Client: The target is a glyoxalase-like domain-containing protein from Actinomycetota.

Target sequence: MTISIYATSFDAADAATLAAFWAAALGRDMNPGATPESASLPATDVDQPILFHGVPEAKTVKNRLHLDLITKDFDIDLARLLSLGATKLASFPAWTTLADPEGNEFDLIRG

Starting nanobody sequence: QVQLVESGGGLVQPGRSLRLSCAASGYNIRFALLAWYRQAPGKQRELVASINALGDTRYADSVKGRFTISRDNGKNTVYLQMNSLKPEDTAVYYCNVRGRNYWGQGTQVTVSS

The two are predicted to dock like this:
Amino acid sequence: MTISIYATSFDAADAATLAAFWAAALGRDMNPGATPESASLPATDVDQPILFHGVPEAKTVKNRLHLDLITKDFDIDLARLLSLGATKLASFPAWTTLADPEGNEFDLIRG
Amino acid sequence: QVQLVESGGGLVQPGRSLRLSCAASGYNIRFALLAWYRQAPGKQRELVASINALGDTRYADSVKGRFTISRDNGKNTVYLQMNSLKPEDTAVYYCNVRGRNYWGQGTQVTVSS
């Protein structure tokens, strides 16, 4: 069997802007040459690439796929993500659901 | 709890200038795609200008060379400098975070002799 997950891809209103948020949120680099139509974060030792594609369609409903982020420094990282432009959608004992600047839902989980 | 508040509109003569401001609270604009829209009576809301997190701007053809969008992330505020105003610029102007349903209440701009 030779199939594997290569990357996570986001559709975005502005690929460069959304990529910049996720790069800051994850402490990762962006590849050079980002535009509103195309941007990416290169792979790291532990994480696969993240790709961003500009599309004309807006998000209208809740995503049926989302990222789960885990942290040992929950209160610090939650505050930091909010300062970067994430918004809090719901809080639970073991995680908080957030939206990125374009409204894509993701979870921050207590490690 | 997210609020966008526009200000700076008013009644001005043709050829004059206005500067619109939109202050955001409850949402940090640092990595947002920001836009100004306008809506004249009886018309659909139209995109006037946008600015991304990297400072790239886009403008409607009808305002190119006359209007300038800018952002001040430290003040959590987006601006629209409107020069050489024409009667056809008369509209309510709204700021918006693209990709989210965050809209201000609007500020009226009226250009009339």

Consultant: Every structure and every change in binding discussed here is computed by a model, and none is measured.

Client: Numbering sequentially along each chain, what do the nanobody edits Leu33Thr and Leu54Phe do?

Consultant: The modelled interface improves, and this mutant becomes the baseline. In CDR2, Leu54 rests against target Ala16, while Phe54 extends to Ala20 and Met30 as well. Alanines leave a helix surface open, which plausibly suits a broad ring. In CDR1, Thr33 gives up Leu33's packing on target Ala13 and Asp14, only grazing Asp14 and Thr17. The ring looks the likelier source of the gain, though the edits come together.

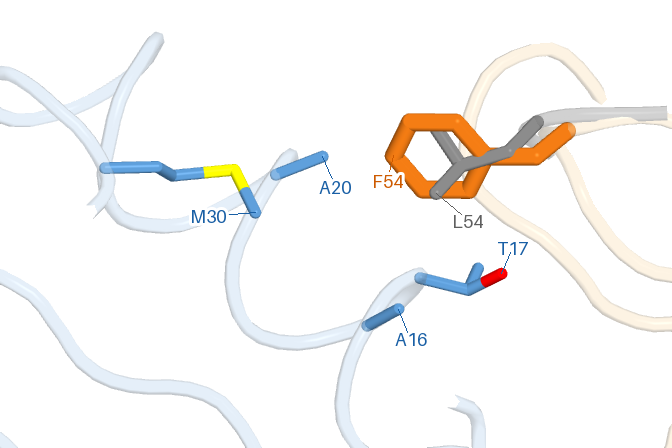
Leu54Phe beside target Ala16, Thr17, Ala20 and Met30, with the old side chain gray, the new one orange and target residues blue. Dashes in these pictures mark polar contacts in a single prediction; the description keeps to bonds found in a majority of the models.

Client: What about Ala53Ile with Phe54Val?

Consultant: Predicted affinity is far lower, and the model finds no reliable docking, so there are no new contacts to inspect. In the baseline, Ala53 nestles against target Thr17 and hydrogen bonds to it through its own backbone. Isoleucine may crowd that close approach, while valine probably cannot span the patch Phe54 covers.

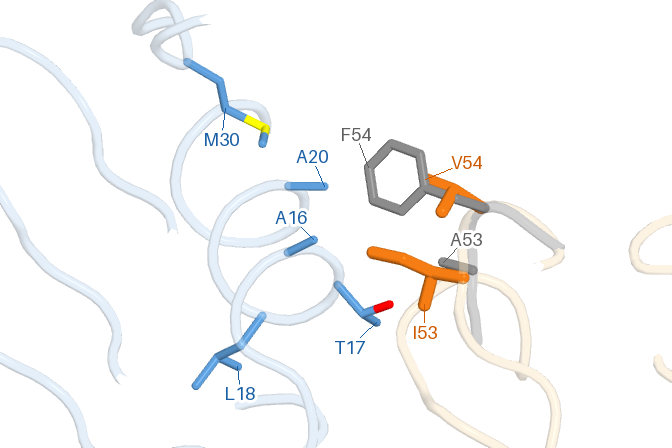
Phe54Val and Ala53Ile laid onto the earlier pose, near target Ala16, Thr17, Ala20 and Met30.

Client: And Phe54Val paired with Arg30Leu?

Consultant: This mutant is much less likely to bind, by the model, and has no dependable placement. Arg30 in CDR1 only brushes target Leu84, so it has little contact to lose. Suspicion falls on the short Val54, common to both valine mutants, although it never appears alone.

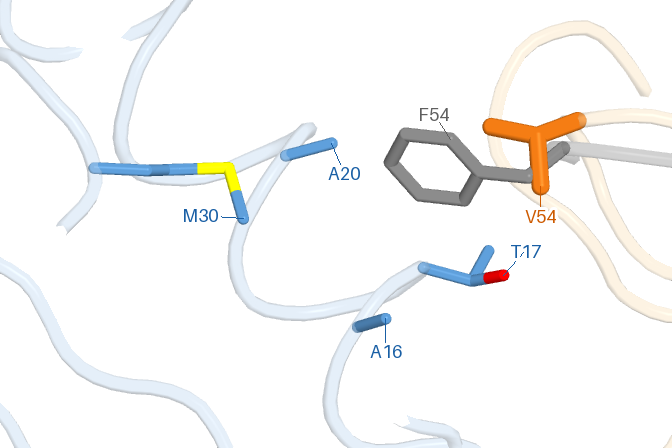
Phe54Val near target Ala16, Thr17, Ala20 and Met30.

Client: How do Tyr27Ile and Phe31Pro fare in CDR1?

Consultant: The modelled interface deteriorates sharply, leaving no clear binding geometry. Phe31 sits in a hydrophobic patch between two target helices, formed by Ala20, Phe21, Ala24 and Leu84. Tyr27 lies against target Thr87 and Pro101 and hydrogen bonds to the latter's backbone. Both aromatic rings go at once, and proline may also bend the loop.

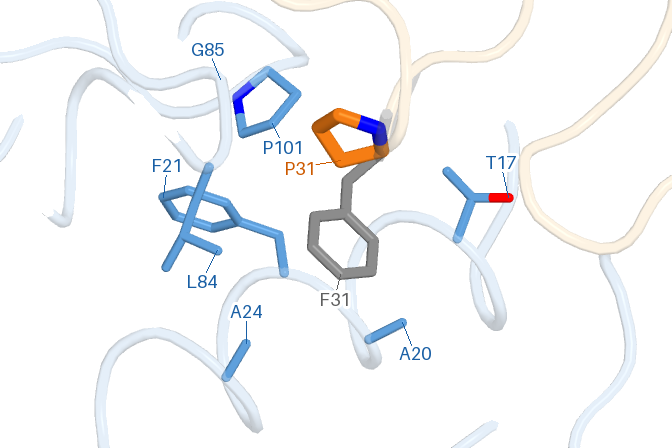
Phe31Pro laid onto the earlier pose, among target Ala20, Phe21, Ala24 and Leu84.

Client: What happens with Phe31Tyr, Thr33Ile and Phe54Leu?

Consultant: Predicted affinity falls a long way, and the complex cannot be modelled with confidence. Tyrosine would bring a hydroxyl into Phe31's nonpolar site, isoleucine adds bulk near target Asp14, and position 54 loses its ring. Any of these might contribute.

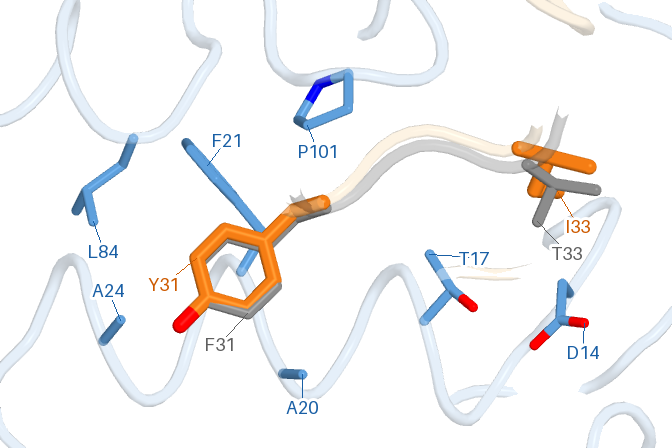
Phe31Tyr and Thr33Ile near target Asp14, Thr17, Ala20, Phe21, Ala24 and Leu84.

Client: Suppose the edits are Asn52Val and Gly99His.

Consultant: By the model, binding is far less likely, with no convincing orientation. Asn52 in CDR2 packs against target Asp14 and hydrogen bonds to it, a bond valine's side chain cannot make. Gly99 in CDR3 only skims target Glu102, but histidine could need room or a backbone shape that the loop cannot offer.

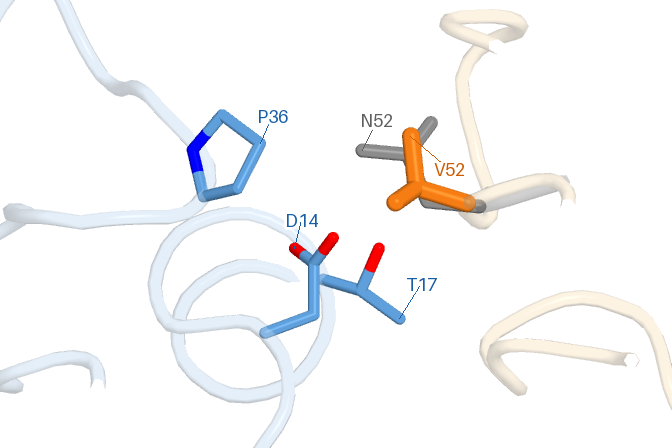
Asn52Val laid onto the earlier pose, beside target Asp14, Thr17 and Pro36.

Client: What do Asp56Phe, Arg98Phe and Gly99Asn give?

Consultant: The modelled interface deteriorates severely, and the nanobody's position becomes uncertain. The old contacts explain little: Asp56 has no lasting partner, Arg98 grazes target Ala13 and Glu102, and Gly99 grazes that same glutamate. Replacing two charged residues with greasy rings, or losing glycine's flexibility, might unsettle the loops.

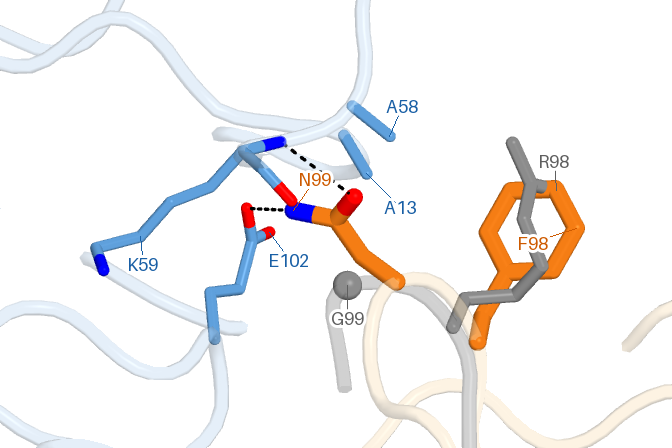
Gly99Asn and Arg98Phe near target Ala13, Ala58, Lys59 and Glu102.

Client: How about Gly26Leu, Ala53Pro and Arg58Tyr?

Consultant: Predicted affinity is much lower, with no trustworthy docking. Tyrosine cannot reproduce Arg58's salt bridge to target Glu37. Proline lacks a backbone NH and restricts the loop, which may disrupt Ala53's backbone bond to target Thr17. Gly26 has only a faint contact with target Thr87, and its share is unknown.

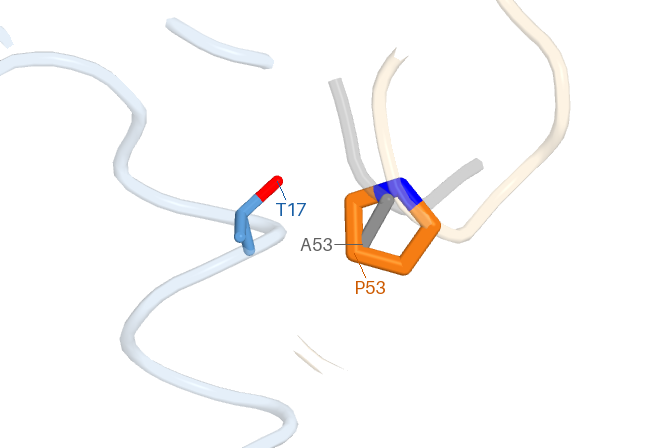
Ala53Pro beside target Thr17.

Client: And Gly26Ser with Phe31Asp?

Consultant: The mutant is far less likely to bind, by the model, which cannot place it reliably. Gly26 is peripheral, so the likelier cause is Asp31. It trades a large hydrophobic ring for a charge, and burying a carboxylate against target Phe21 and Leu84 would be costly.

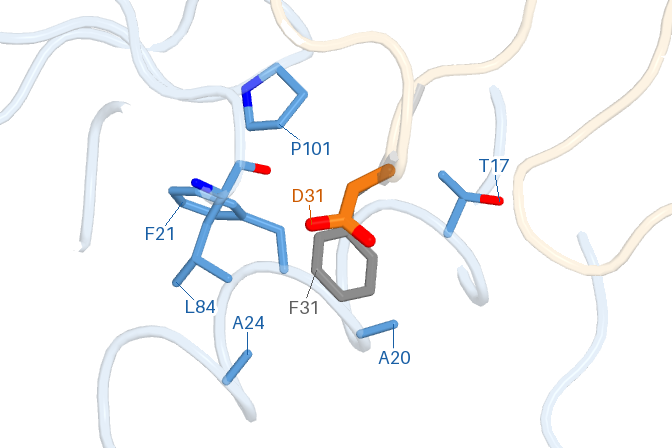
Phe31Asp laid onto the earlier pose, among target Ala20, Phe21, Ala24 and Leu84.

Client: What comes of Asn28Tyr and Arg100Gly?

Consultant: The modelled interface deteriorates, though the nanobody still docks. Tyr28 keeps the packing on target Ser83 but loses Asn28's hydrogen bond to its backbone. Arg100 in CDR3 hydrogen bonds to target Thr87 and the Asp100 backbone while lying along Pro101, Glu102 and Gly103. Glycine retains only a light touch on Pro101 and Glu102. Both losses plausibly matter.

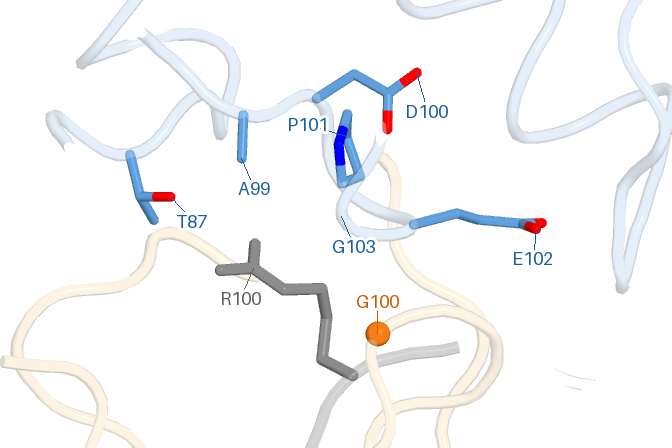
Arg100Gly near target Thr87, Asp100, Pro101, Glu102 and Gly103.

Client: What if Arg100Lys comes with Asn52Tyr?

Consultant: Predicted affinity drops steeply, and no credible arrangement emerges. Lysine keeps the charge but lacks arginine's flat, multi-donor tip. Yet the nanobody docks even with glycine there, so I suspect Tyr52 more, since it may be too bulky for Asn52's place against target Asp14.

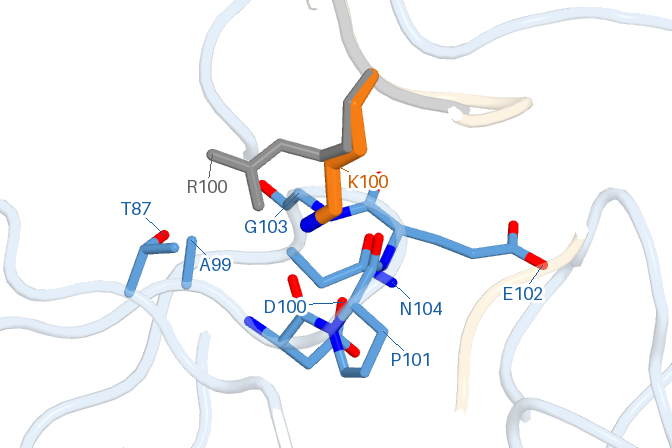
Arg100Lys laid onto the earlier pose, near target Thr87, Asp100, Pro101, Glu102 and Gly103.

Client: How do Thr33Ile and Phe54Leu behave as a pair?

Consultant: Binding is much less likely, by the model, and the docking is again unresolved. Leu54 presumably gives up Phe54's wider reach, but the starting nanobody docks with it. This mutant differs from the start only by isoleucine in place of Leu33, suggesting that isoleucine's shape fits poorly near target Asp14. The pair also suffices for a large loss without Tyr31, so the earlier triple says little about that tyrosine.

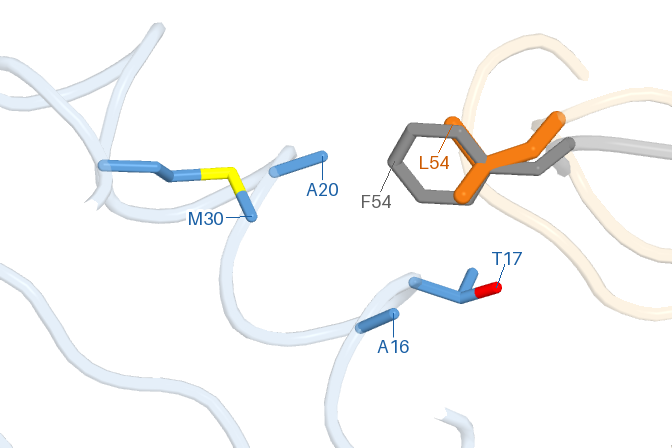
Phe54Leu near target Ala16, Thr17, Ala20 and Met30.

Client: What about Phe31Ser and Gly99Ser?

Consultant: The modelled interface deteriorates drastically, with no well-defined complex. Small, polar serine would leave the patch around target Phe21 and Leu84 largely uncovered. Gly99 changes too, as in two other mutants with large predicted losses, so the blame cannot be divided.

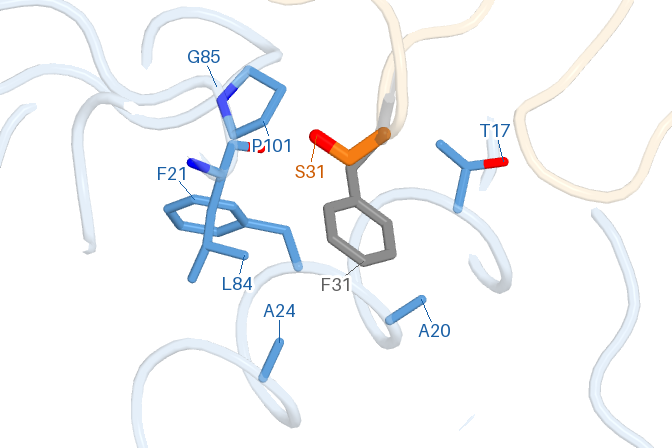
Phe31Ser laid onto the earlier pose, among target Ala20, Phe21, Ala24 and Leu84.

Client: And Phe54Leu, Asp56Asn and Val97Leu together?

Consultant: Predicted affinity is far lower, and the placement is unreliable. Losing Phe54's coverage of target Ala20 and Met30 may contribute. However, Asp56 has no steady partner and Val97 in CDR3 hardly meets target Pro101, so the contacts do not explain a drop this large.

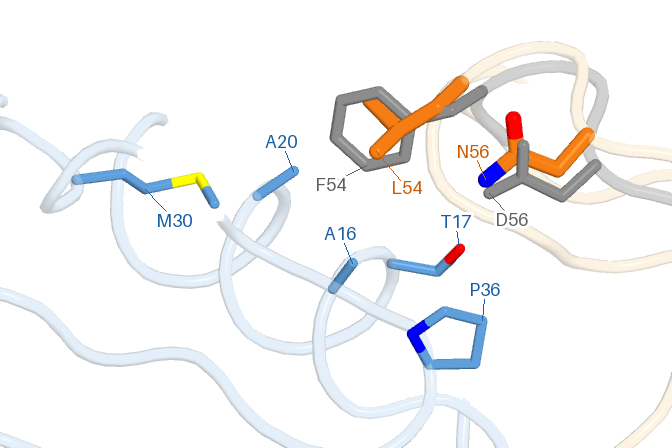
Phe54Leu and Asp56Asn near target Ala16, Thr17, Ala20, Met30 and Pro36.

Client: What do Phe31Trp, Arg98His and Arg100Lys do?

Consultant: By the model, this mutant is much less likely to bind, and it settles into no clear position. Tryptophan is hydrophobic but may be too large for Phe31's site. Lysine may not reproduce Arg100's hydrogen bonds, and His98 removes most of a positive charge near target Glu102. Their effects cannot be separated.

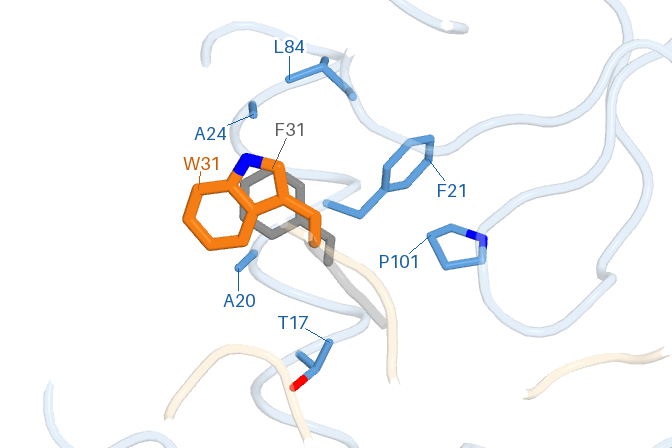
Phe31Trp among target Ala20, Phe21, Ala24 and Leu84.

Client: How does the combination Tyr27Thr, Ala53Tyr and Gly99Tyr fare?

Consultant: The modelled interface deteriorates greatly, and no docking is convincing. Threonine removes the ring lying on target Thr87, while large rings replace two tiny residues. Isoleucine, proline and tyrosine at position 53 all accompany large predicted losses, consistent with little room against target Thr17, though each comes with other edits.

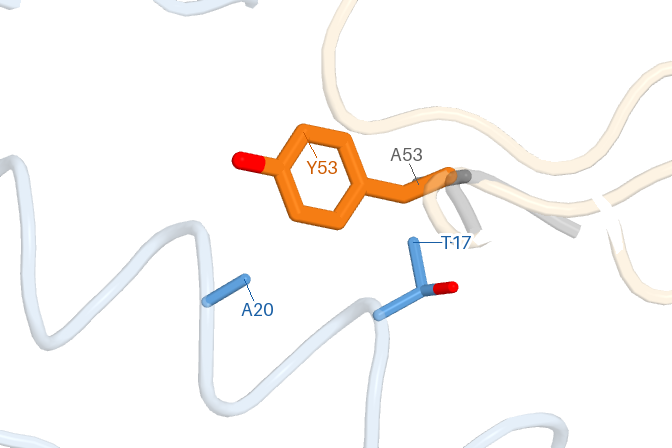
Ala53Tyr near target Thr17 and Ala20.

Client: What about Asn28Tyr, Ala32Gln and Tyr102Leu?

Consultant: Predicted affinity is lower, although the complex holds together. Tyr28 packs against target Leu82 and Ser83, Gln32 reaches target Pro101, and framework Val2 meets target Thr87, which CDR3's Leu102 no longer brushes. But hydrogen bonds to the target backbone disappear: Asn28's to Ser83, Tyr27's to Pro101 and Arg100's to Asp100. The added packing apparently does not compensate.

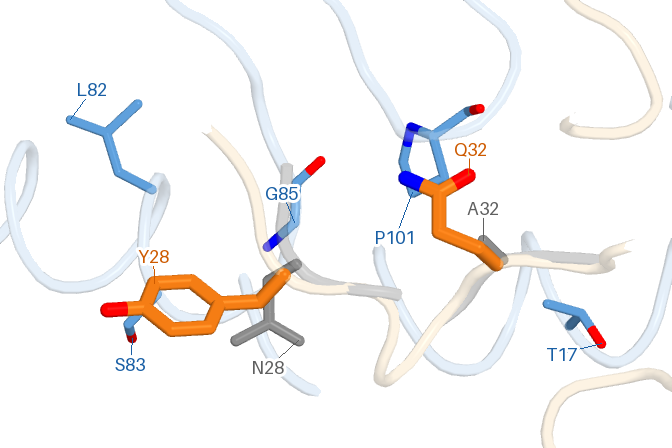
Asn28Tyr and Ala32Gln near target Thr17, Leu82, Ser83 and Pro101.

Client: And Arg30Ile with Ala32Ser?

Consultant: This mutant is more likely to bind, by the model, and becomes the baseline. Ile30 packs against target Leu84, which Arg30 only brushes, plausibly extending the hydrophobic contact beside Phe31. Ser32 lightly touches target Pro101 as well as Thr17. Tyr27 gains packing on target Gly85 and loses its bond to the Pro101 backbone, so that bond seems dispensable. Ile30 offers the clearer explanation, but is not isolated.

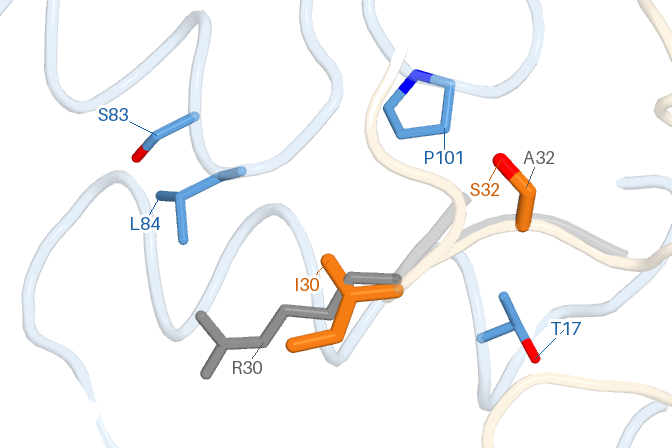
Arg30Ile and Ala32Ser near target Thr17, Ser83, Leu84 and Pro101.

Client: From there, what do Gly26Asp, Tyr27Phe and Tyr102Leu do?

Consultant: Predicted affinity is higher, and all three edits carry forward. Phe27 keeps a ring on target Thr87 but leaves Gly85. Asp26 grazes target Thr87, Leu102 loses Tyr102's faint contact with it, and Val2 now packs there. Elsewhere, Thr33 gains a hydrogen bond to target Asp14 and Gly99 makes a backbone-to-backbone bond with target Lys59, while Arg100 stops packing on target Pro101. The gain may reflect a small reseating of the nanobody. No single edit earns the credit, and Leu102 also appears in a mutant with lower predicted affinity.

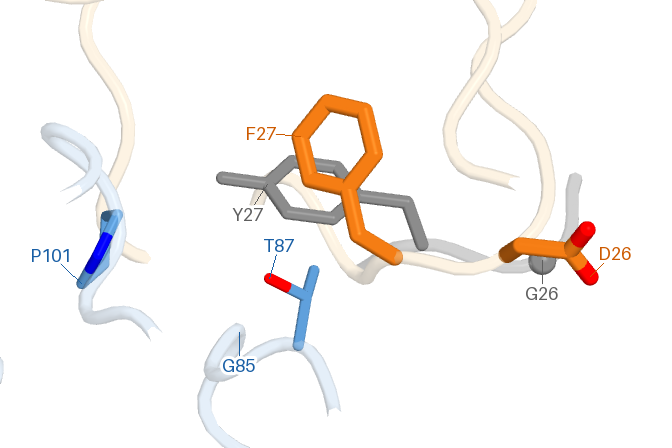
Tyr27Phe and Gly26Asp near target Gly85, Thr87 and Pro101.

Client: Which design is best overall?

Consultant: That last mutant, with a confidently modelled interface and far higher predicted affinity than the start. It carries Gly26Asp, Tyr27Phe, Arg30Ile, Ala32Ser, Leu33Thr, Leu54Phe and Tyr102Leu.

Final sequence: QVQLVESGGGLVQPGRSLRLSCAASDFNIIFSTLAWYRQAPGKQRELVASINAFGDTRYADSVKGRFTISRDNGKNTVYLQMNSLKPEDTAVYYCNVRGRNLWGQGTQVTVSS

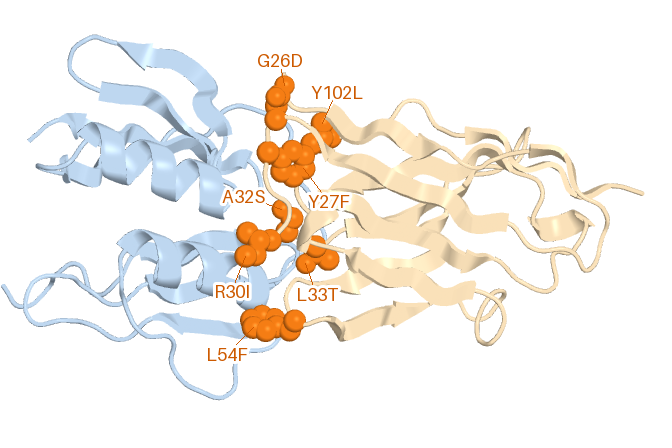
The whole final complex, with the target pale blue, the nanobody pale orange and side chains that differ from the start as orange spheres.

Client: So what does this target want from a binder?

Consultant: The predictions favor hydrophobic side chains on its helices: Phe31 against target Ala20, Phe21, Ala24 and Leu84, Ile30 on target Leu84, and Phe54 over target Ala16 and Ala20. They also favor an aromatic ring at position 27 on target Thr87, with or without a hydroxyl.

Around that core, they favor well-placed polar partners: Asn52 and Thr33 for target Asp14, Asn28 for the target Ser83 backbone, Arg58 for target Glu37, and Arg100 for target Thr87. Ala53 and Gly99 bond through their backbones to target Thr17 and Lys59, and seem best kept small.

They disfavor replacing Phe31, shrinking Phe54, putting isoleucine at 33, enlarging positions 53 or 99, and trading those polar partners for bulk. Every mutant combines edits, so these are inferences about individual positions, and actual binding remains unknown.